# Designing a minibinder against a Flavobacteriales sulfurtransferase

The target is a sulfurtransferase from Flavobacteriales, or possibly one domain of it: MISKKISPNELTDLIHNKSDISIVDIRELYEIENDGKLDSSIHIPMGELVNKLGDIPPAEKIIFHCKSGNRSENILNFLMMNNLYQENYFTLEGGFSAIKKK

The starting binder is: SEELARYAEELLESARGVSRIDYGPGEREEVYRRHEKRILRVRALVKKEPDPERALLARPGAFVLLVVLQEKVRDPEVLAEIAELQRFFGS

Backbone model:
């Protein structure tokens, strides 16, 4: 099974509508310092994610993002293959870069 | 074992370091080769680990490092080696 994706437009709508979501930024701190982050996102670097899944606030959708989408897709696929995936886990298509360009 | 956990943690720290660096064309594949022996050592230890939970917890560090290396490397043969290792550590 391949991890589910959410488009930048869908995420923007979910944020605007104050939907029941958690947004997890899995980038490294230097990327946030250089490029900024979504105010509503929670920062858990990718290497810490497996051990910190329990720190994510429960929500109808949990959306993981990195810069381009590659890391978040890979780590969610890792979770899926290892029975750590939940059906409400999504990746952000195109990553933070796709949101920032808007 | 403690040895497996220590080596797995070292790979995770390496991933953080590699992630920060923009390697030039002559260095891209070399960065993978610099980490290859440690990655293979963790693979060997995971294969021998009798406790499936400990084996699972030891795999994320290697997997994360391989994802970061995949983003840096361009040579198709090296990418194929990385993909094979990703398949091992991801499953």
């Amino acid at each position: 099974m391949i991890s589910k994706k959410i488009s930048p437009n869908e995420l923007t709508d979910l944020i605007h509508n104050k939907s029941d979501i958690s947004i997890v930024d899995i980038r490294e701190l230097y990327e946030i310092e250089n490029d900024g982050k979504l105010d509503s996102s929670i920062h858990i670097p990718m290497g810490e994610l497996v051990n910190k899944l329990g720190d994510i606030p429960p929500a109808e959708k949990i959306i993981f993002h990195c810069k381009s989408g590659n890391r978040s897709e890979n780590i969610l696929n890792f979770l899926m293959m290892n029975n750590l995936y939940q059906e409400n886990y999504f990746t952000l298509e195109g990553g933070f870069s796709a949101i920032k360009k808007k | 074992s403690e040895e497996l956990a220590r080596y797995a943690e070292e790979l995770l720290e390496s991933a953080r370091g590699v992630s920060r660096i923009d390697y030039g064309p002559g260095e891209r594949e070399e960065v993978y080769r610099r980490h290859e022996k440690r990655i293979l050592r963790v693979r060997a230890l995971v294969k021998k680990e009798p406790d499936p939970e400990r084996a699972l917890l030891a795999r994320p560090g290697a997997f994360v490092l391989l994802v970061v290396l995949q983003e840096k490397v361009r040579d198709p043969e090296v990418l194929a080696e990385i993909a094979e290792l990703q398949r091992f550590f991801g499953s």

Every structure and every effect on binding described here is predicted by computation, not measured.

1. What does R20I+R59Q+V67S+F89I do to the starting binder? Predicted affinity falls, so the start remains the reference, meaning the best design so far. Originally, binder R20 rests on target Y30, R59 contacts target F78 and N82, and V67 lies against target R71 and N74, while F89 only grazes target F78. The variant has no reliable pose, and no single mutation can be blamed.

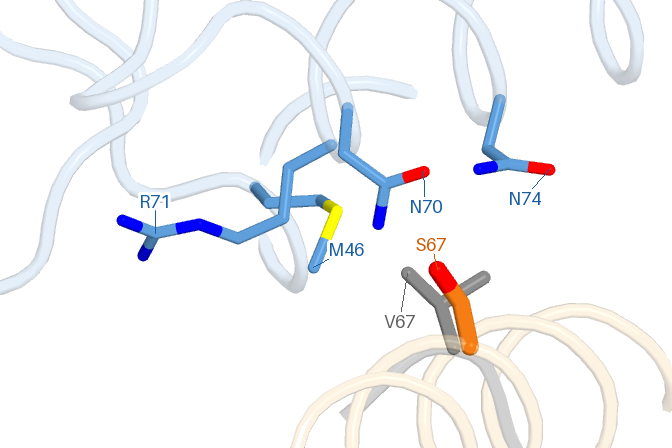
V67S overlaid on the reference pose near target M46, N70, R71 and N74, with the old side chain gray, the new one orange and target residues blue. The close-ups each come from a single predicted structure, whose polar contacts are dashed; a bond that most other predictions lack is treated as absent in the text.

2. How does E71D, in helix 3, fare? The predicted effect is negative. Binder E71 hydrogen-bonds to target N70, and aspartate offers the same charge on a side chain one carbon shorter. It may fail to reach, although the variant cannot be placed well enough to confirm this.

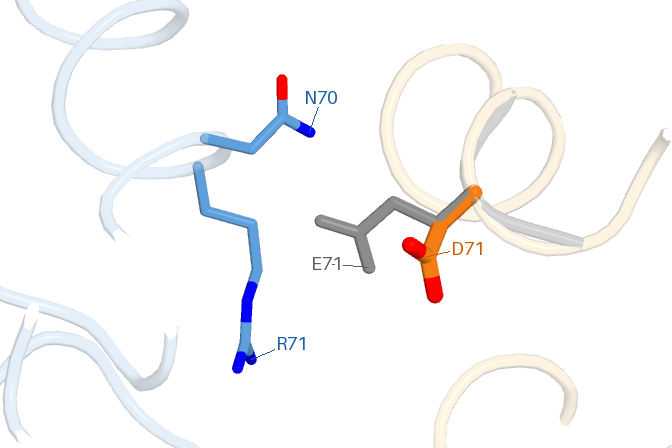
E71D overlaid on the reference pose, beside target N70 and R71.

3. What follows from P60K+E71M, both in helix 3? Predicted affinity drops. Binder P60 sits against the hydrophobic target residues V50 and F78, probably a poor home for a charged lysine, while methionine lacks the carboxylate that bonds to target N70. Either could matter, and the new binding geometry is uncertain.

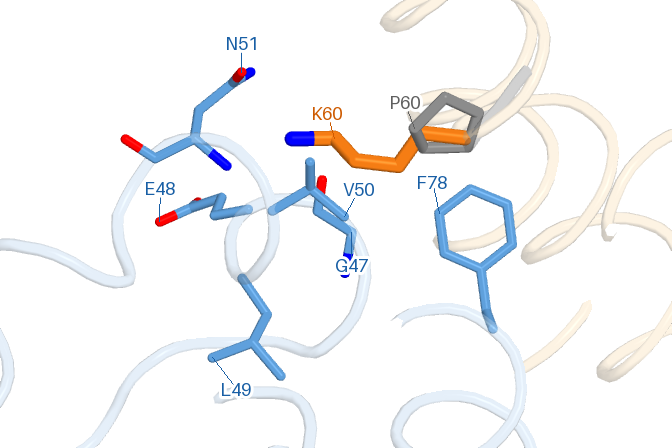
P60K superimposed on the reference pose, with target G47, E48, L49, V50, N51 and F78.

4. Which way does R16A+R20K+R59M+E71W move predicted affinity? It falls. In the reference, binder R16 forms a salt bridge with target E48, R20 leans on target Y30, and R59 and E71 hydrogen-bond to target N82 and N70. Giving up several polar groups at once is a plausible cost, but no dependable pose shows what replaces them.

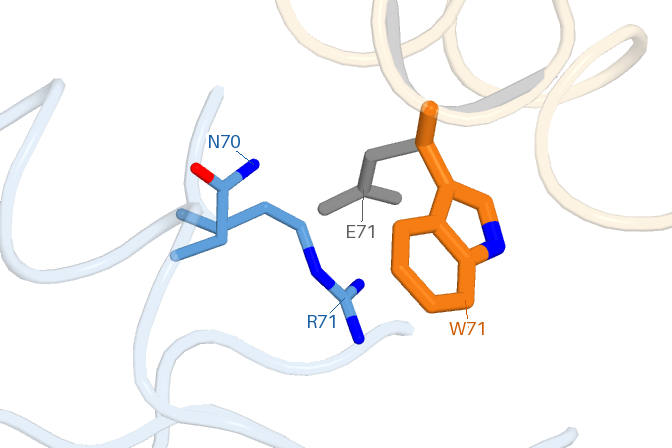
E71W laid onto the reference pose, next to target N70 and R71.

5. What about S19H+R59Y+E71Y+S91H? The predicted effect is negative. Binder S19, in helix 1, hydrogen-bonds to target Y30, and like R59 and E71 it trades an established polar contact for a bulky ring. The terminal S91 only brushes target N82. The rings may not reproduce the old bonding geometry, though their own contacts remain unresolved.

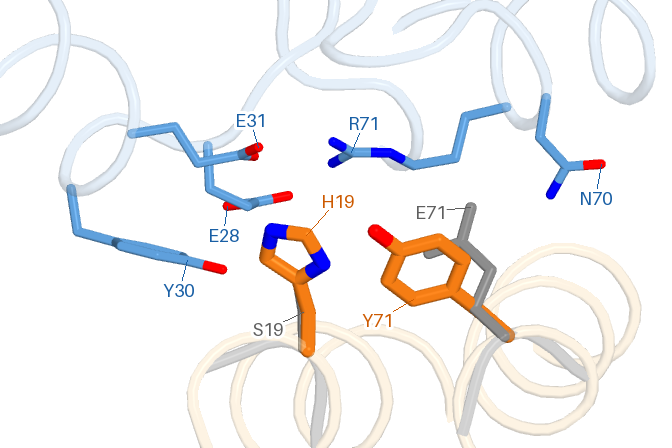
E71Y and S19H overlaid on the reference pose, with target E28, Y30, E31, N70 and R71.

6. Does L56M, in helix 3, make a difference? Predicted affinity falls. Binder L56 nestles against target N82. Methionine is similarly hydrophobic but unbranched and more flexible, so it may fill that space less firmly. With no trustworthy pose for the variant, this remains an inference.

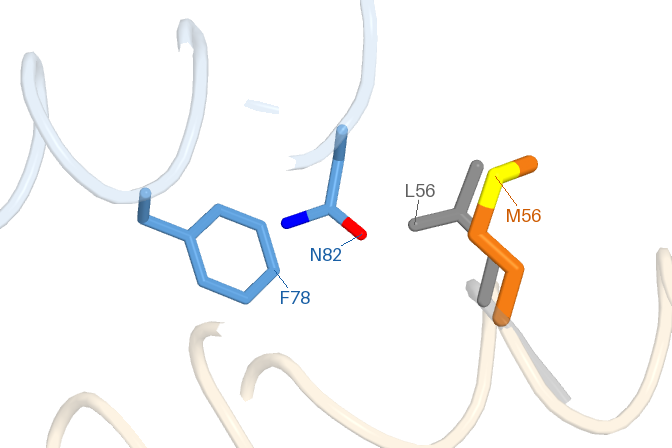
L56M superimposed on the reference pose, near target F78 and N82.

7. What happens with L12I, in helix 1? Predicted affinity rises, and this variant becomes the reference. Both leucine and isoleucine lie against target G47, where the absence of a side chain lets the binder approach the backbone. Isoleucine branches closer to its own backbone and may fit more snugly, but the unchanged contact does not itself explain the gain.

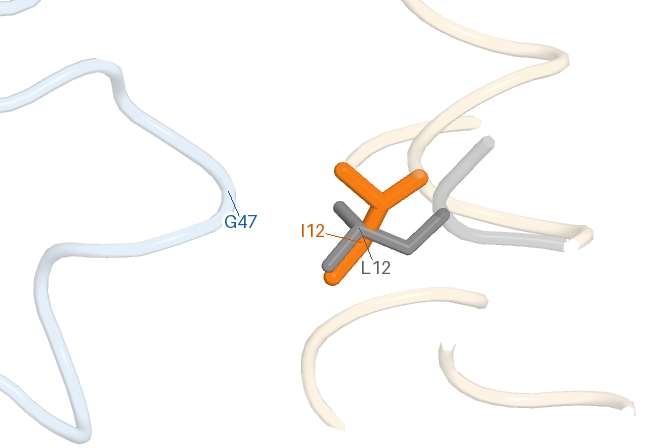
L12I beside target G47.

8. With I12 in place, how does S19F+R20I fare? The predicted effect is strongly negative. Binder S19 and R20 both engage target Y30, through hydrogen bonds and packing respectively. Neither new side chain can hydrogen-bond, and phenylalanine needs far more room than serine. The pair may disrupt this site, and no convincing pose emerges.

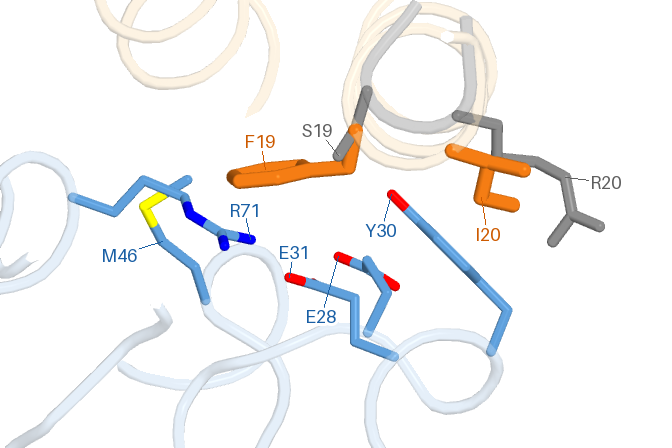
S19F and R20I laid onto the reference pose, with target E28, Y30, E31, M46 and R71.

9. What does G90A, at the end of helix 4, do? Predicted affinity falls sharply. Binder G90 makes a backbone hydrogen bond to target N82, which alanine could in principle keep. The added methyl group may be awkward in this particular binder, but the variant's placement is uncertain and the contacts do not explain so large a loss.

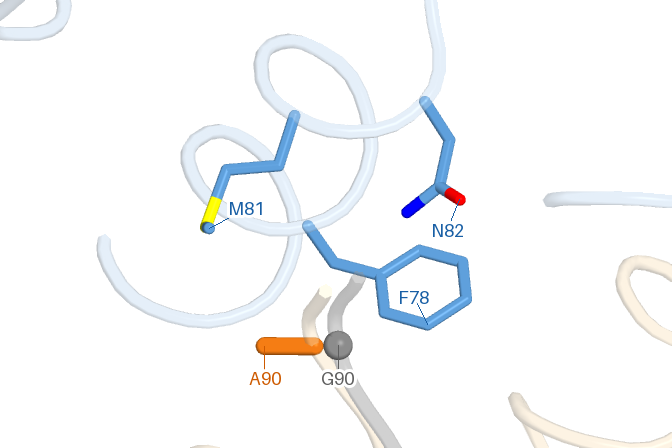
G90A with target F78, M81 and N82.

10. Where does R20N+R59K+F63Y+Q70S lead? To a large fall in predicted affinity. Binder F63, lying against target N74 and F78, gains a hydroxyl that may be hard to accommodate. Meanwhile, shorter side chains replace R20 at target Y30, R59 at target N82, and Q70, which skims target N70 and N74. The pose is unresolved and these effects cannot be separated.

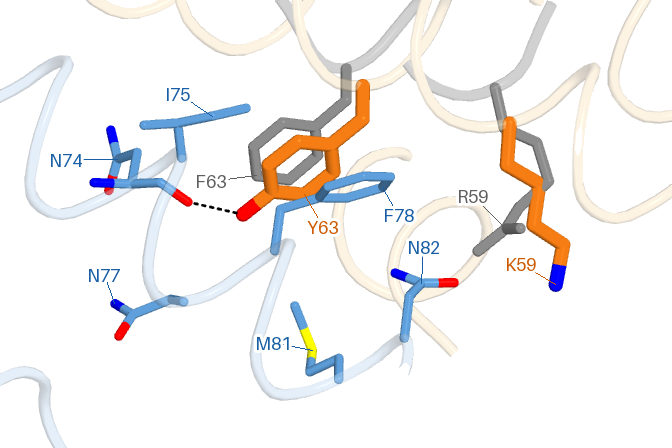
F63Y and R59K with target N74, I75, N77, F78, M81 and N82.

11. How does the binder respond to P52R? The predicted effect is strongly negative. Binder P52, near the start of helix 3, has no lasting contact with the target, and the variant cannot be placed reliably, so contacts offer no explanation. Proline often helps start a helix, which makes an indirect effect on this binder's shape possible.

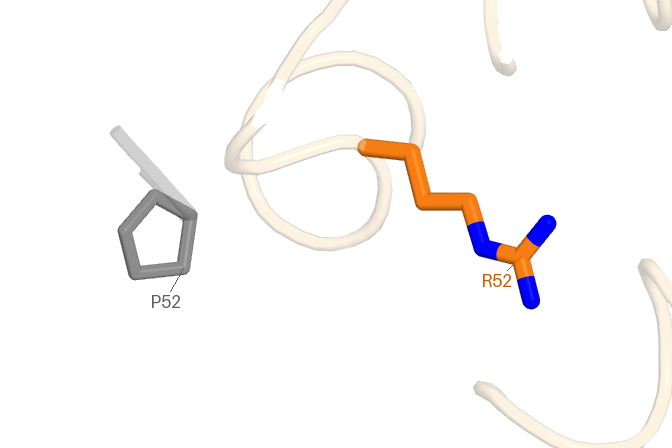
P52R overlaid on the reference pose, with no target residue close enough to draw.

12. What comes of I12V+F63G+E71W+F89N? Predicted affinity drops steeply. Glycine removes the binder ring that meets target N74 and F78, and tryptophan replaces a glutamate that now touches target R71 as well as bonding to N70. Valine trims the side chain facing target G47, and the peripheral F89 turns polar. Lost packing probably contributes, though no clear pose confirms it.

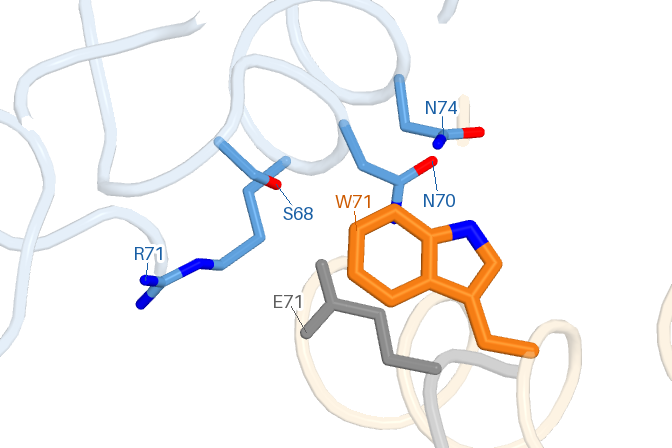
E71W superimposed on the reference pose, with target S68, N70, R71 and N74.

13. What does S19R do on its own? It has a large negative predicted effect. This trial isolates the binder serine that hydrogen-bonds to target Y30. Arginine can also donate hydrogen bonds, yet it yields no settled pose. Polarity alone therefore seems insufficient, and the small size of serine may be what suits the site.

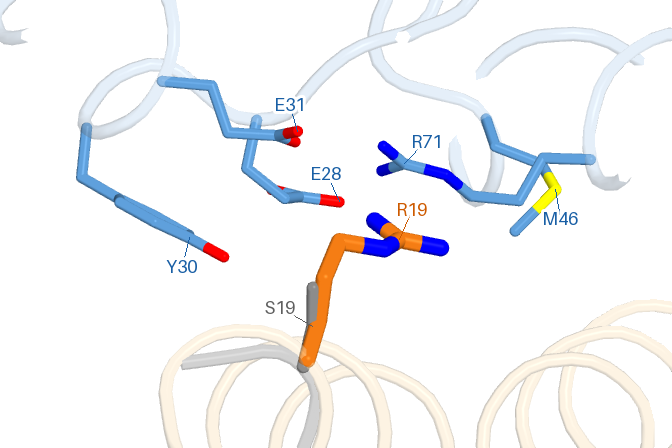
S19R laid onto the reference pose, among target E28, Y30, E31, M46 and R71.

14. And S19I+E71K? Predicted affinity falls a long way. Isoleucine removes the binder hydroxyl beside target Y30, while lysine reverses the charge next to target N70 and the positively charged target R71. Both lost hydrogen bonding and repulsion are reasonable suspects, but the new contacts cannot be established.

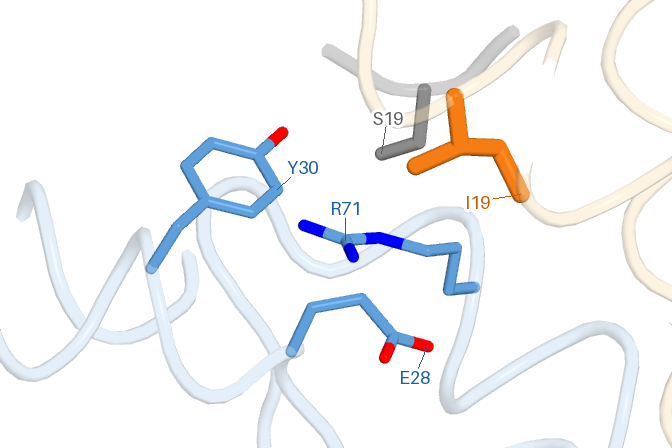
S19I overlaid on the reference pose, near target E28, Y30 and R71.

15. What results from R28E+P60F? Predicted affinity rises greatly, and both mutations join I12 in the reference. Binder F60 keeps proline's contacts with target V50 and F78 and also reaches target G47 and I75, suggesting that the ring fills a largely hydrophobic patch more completely. Binder position 28, in helix 2, has no persistent target contact before or after. P60F is thus the likelier cause, though it is not tested alone.

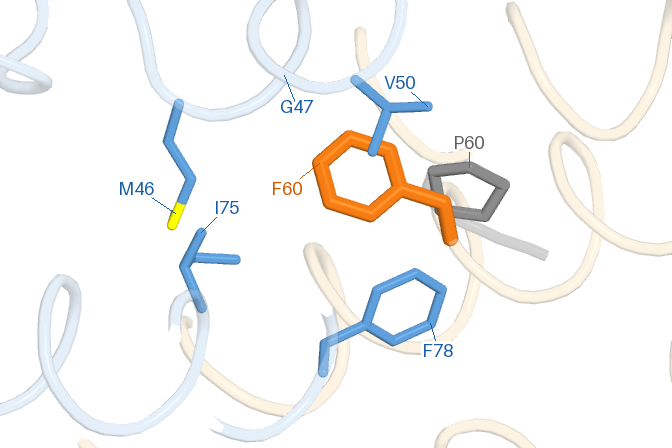
P60F with target M46, G47, V50, I75 and F78.

16. How does R20Y+R59L+Q70R+S91T compare with this reference? The predicted effect is strongly negative. Binder Y20 still rests on target Y30, and position 91 still just brushes target M81. However, L59 exchanges a hydrogen bond to target N82 for packing against F78, and binder R70 loses the bond that Q70 now makes to target N70. Elsewhere, binder S19 and G90 lose bonds to target Y30 and N82. A new bond from binder Q86 to target N74 apparently cannot make up for these losses.

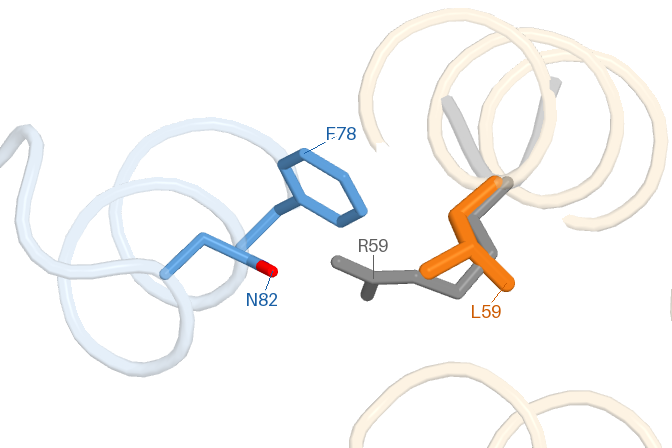
R59L beside target F78 and N82.

17. What is the effect of P52R+A55T+F60Y+G90A? Predicted affinity rises, and all four mutations are carried forward. Binder Y60 preserves the ring's packing and adds a hydrogen bond to the backbone of target M46, an attractive but unisolated explanation. R52 and T55 make no stable target contact, A90 keeps the backbone bond to target N82, and binder L56 gains contact with target L84. P52R and G90A each lower predicted affinity sharply in an earlier reference, so their effects seem to depend on the surrounding sequence.

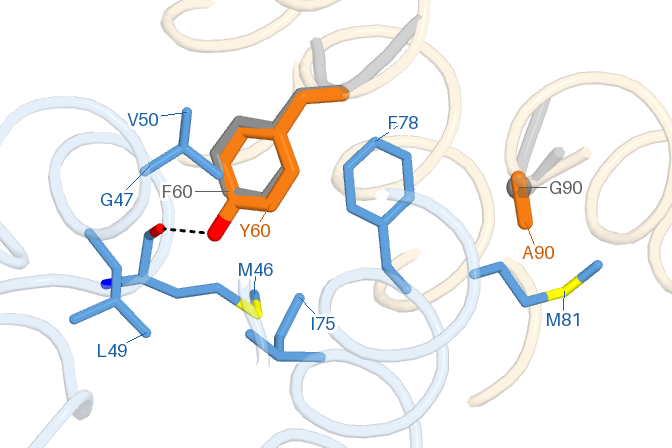
F60Y and G90A with target M46, G47, L49, V50, I75, F78 and M81.

18. Which way does I12N+A90R go? Predicted affinity is about unchanged, and the reference stays. Binder N12 still meets target G47, while R90 retains the backbone bond to target N82 and stretches across target N77, F78 and M81. Binder Y60 gains packing against target M46, but R16 loses its salt bridge, by now made with target E28. The gains and losses may cancel.

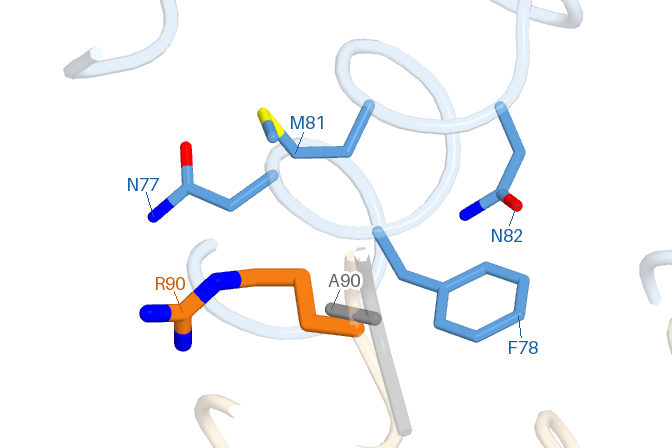
A90R alongside target N77, F78, M81 and N82.

19. What does I12A+F63L bring? A negative predicted effect. Binder A12 no longer holds contact with target G47, and L63 touches only target F78, whereas phenylalanine also reaches target N74 and I75. Both replacements remain hydrophobic, which suggests that size and shape matter too, although the share of each mutation is unknown.

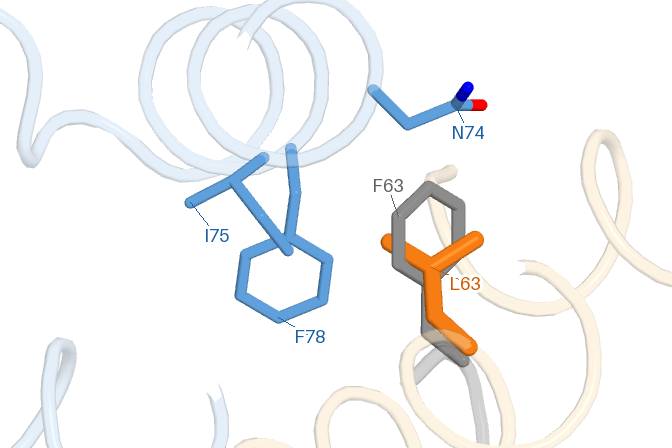
F63L with target N74, I75 and F78.

The best design overall comes from trial 17. It carries L12I+R28E+P52R+A55T+P60Y+G90A and has a confidently modelled interface, with predicted affinity far above that of the start.

Its sequence is: SEELARYAEELIESARGVSRIDYGPGEEEEVYRRHEKRILRVRALVKKEPDRERTLLARYGAFVLLVVLQEKVRDPEVLAEIAELQRFFAS

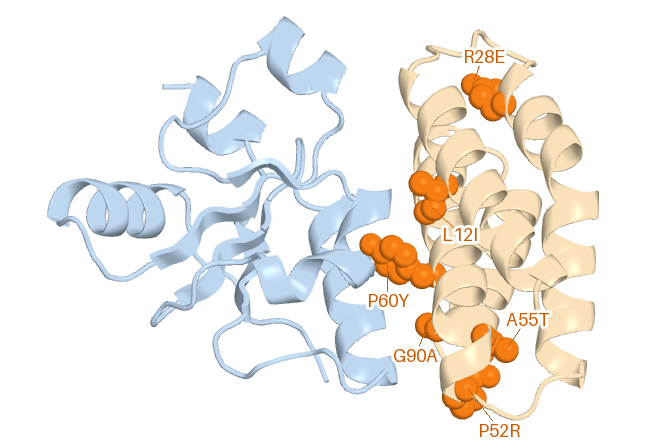
The whole final complex, with the target pale blue, the binder pale orange and side chains that differ from the start as orange spheres.

The predictions favor an aromatic center on binder helix 3. Position 60 suits a ring that covers target G47, V50, I75 and F78, with tyrosine also bonding to the backbone of target M46. Binder F63 spans target N74, I75 and F78, and the hydrophobic L56, V64 and V67 extend the packing. On helix 1, isoleucine at position 12 is preferred to leucine against target G47.

Around this center, the predictions favor keeping the binder's polar contacts: a small S19 supported by R20 at target Y30, R16 paired with a target glutamate, Q70 and a full-length E71 at target N70, and R59 and the position 90 backbone at target N82. In the final model, binder E71 also forms a salt bridge with target R71. The predictions argue against bulky residues at 19, a shorter acid at 71 and methionine at 56. Less directly, because the evidence comes from combined mutations, they also disfavor lysine at 60 or 71, smaller side chains at 63 and the replacement of R59.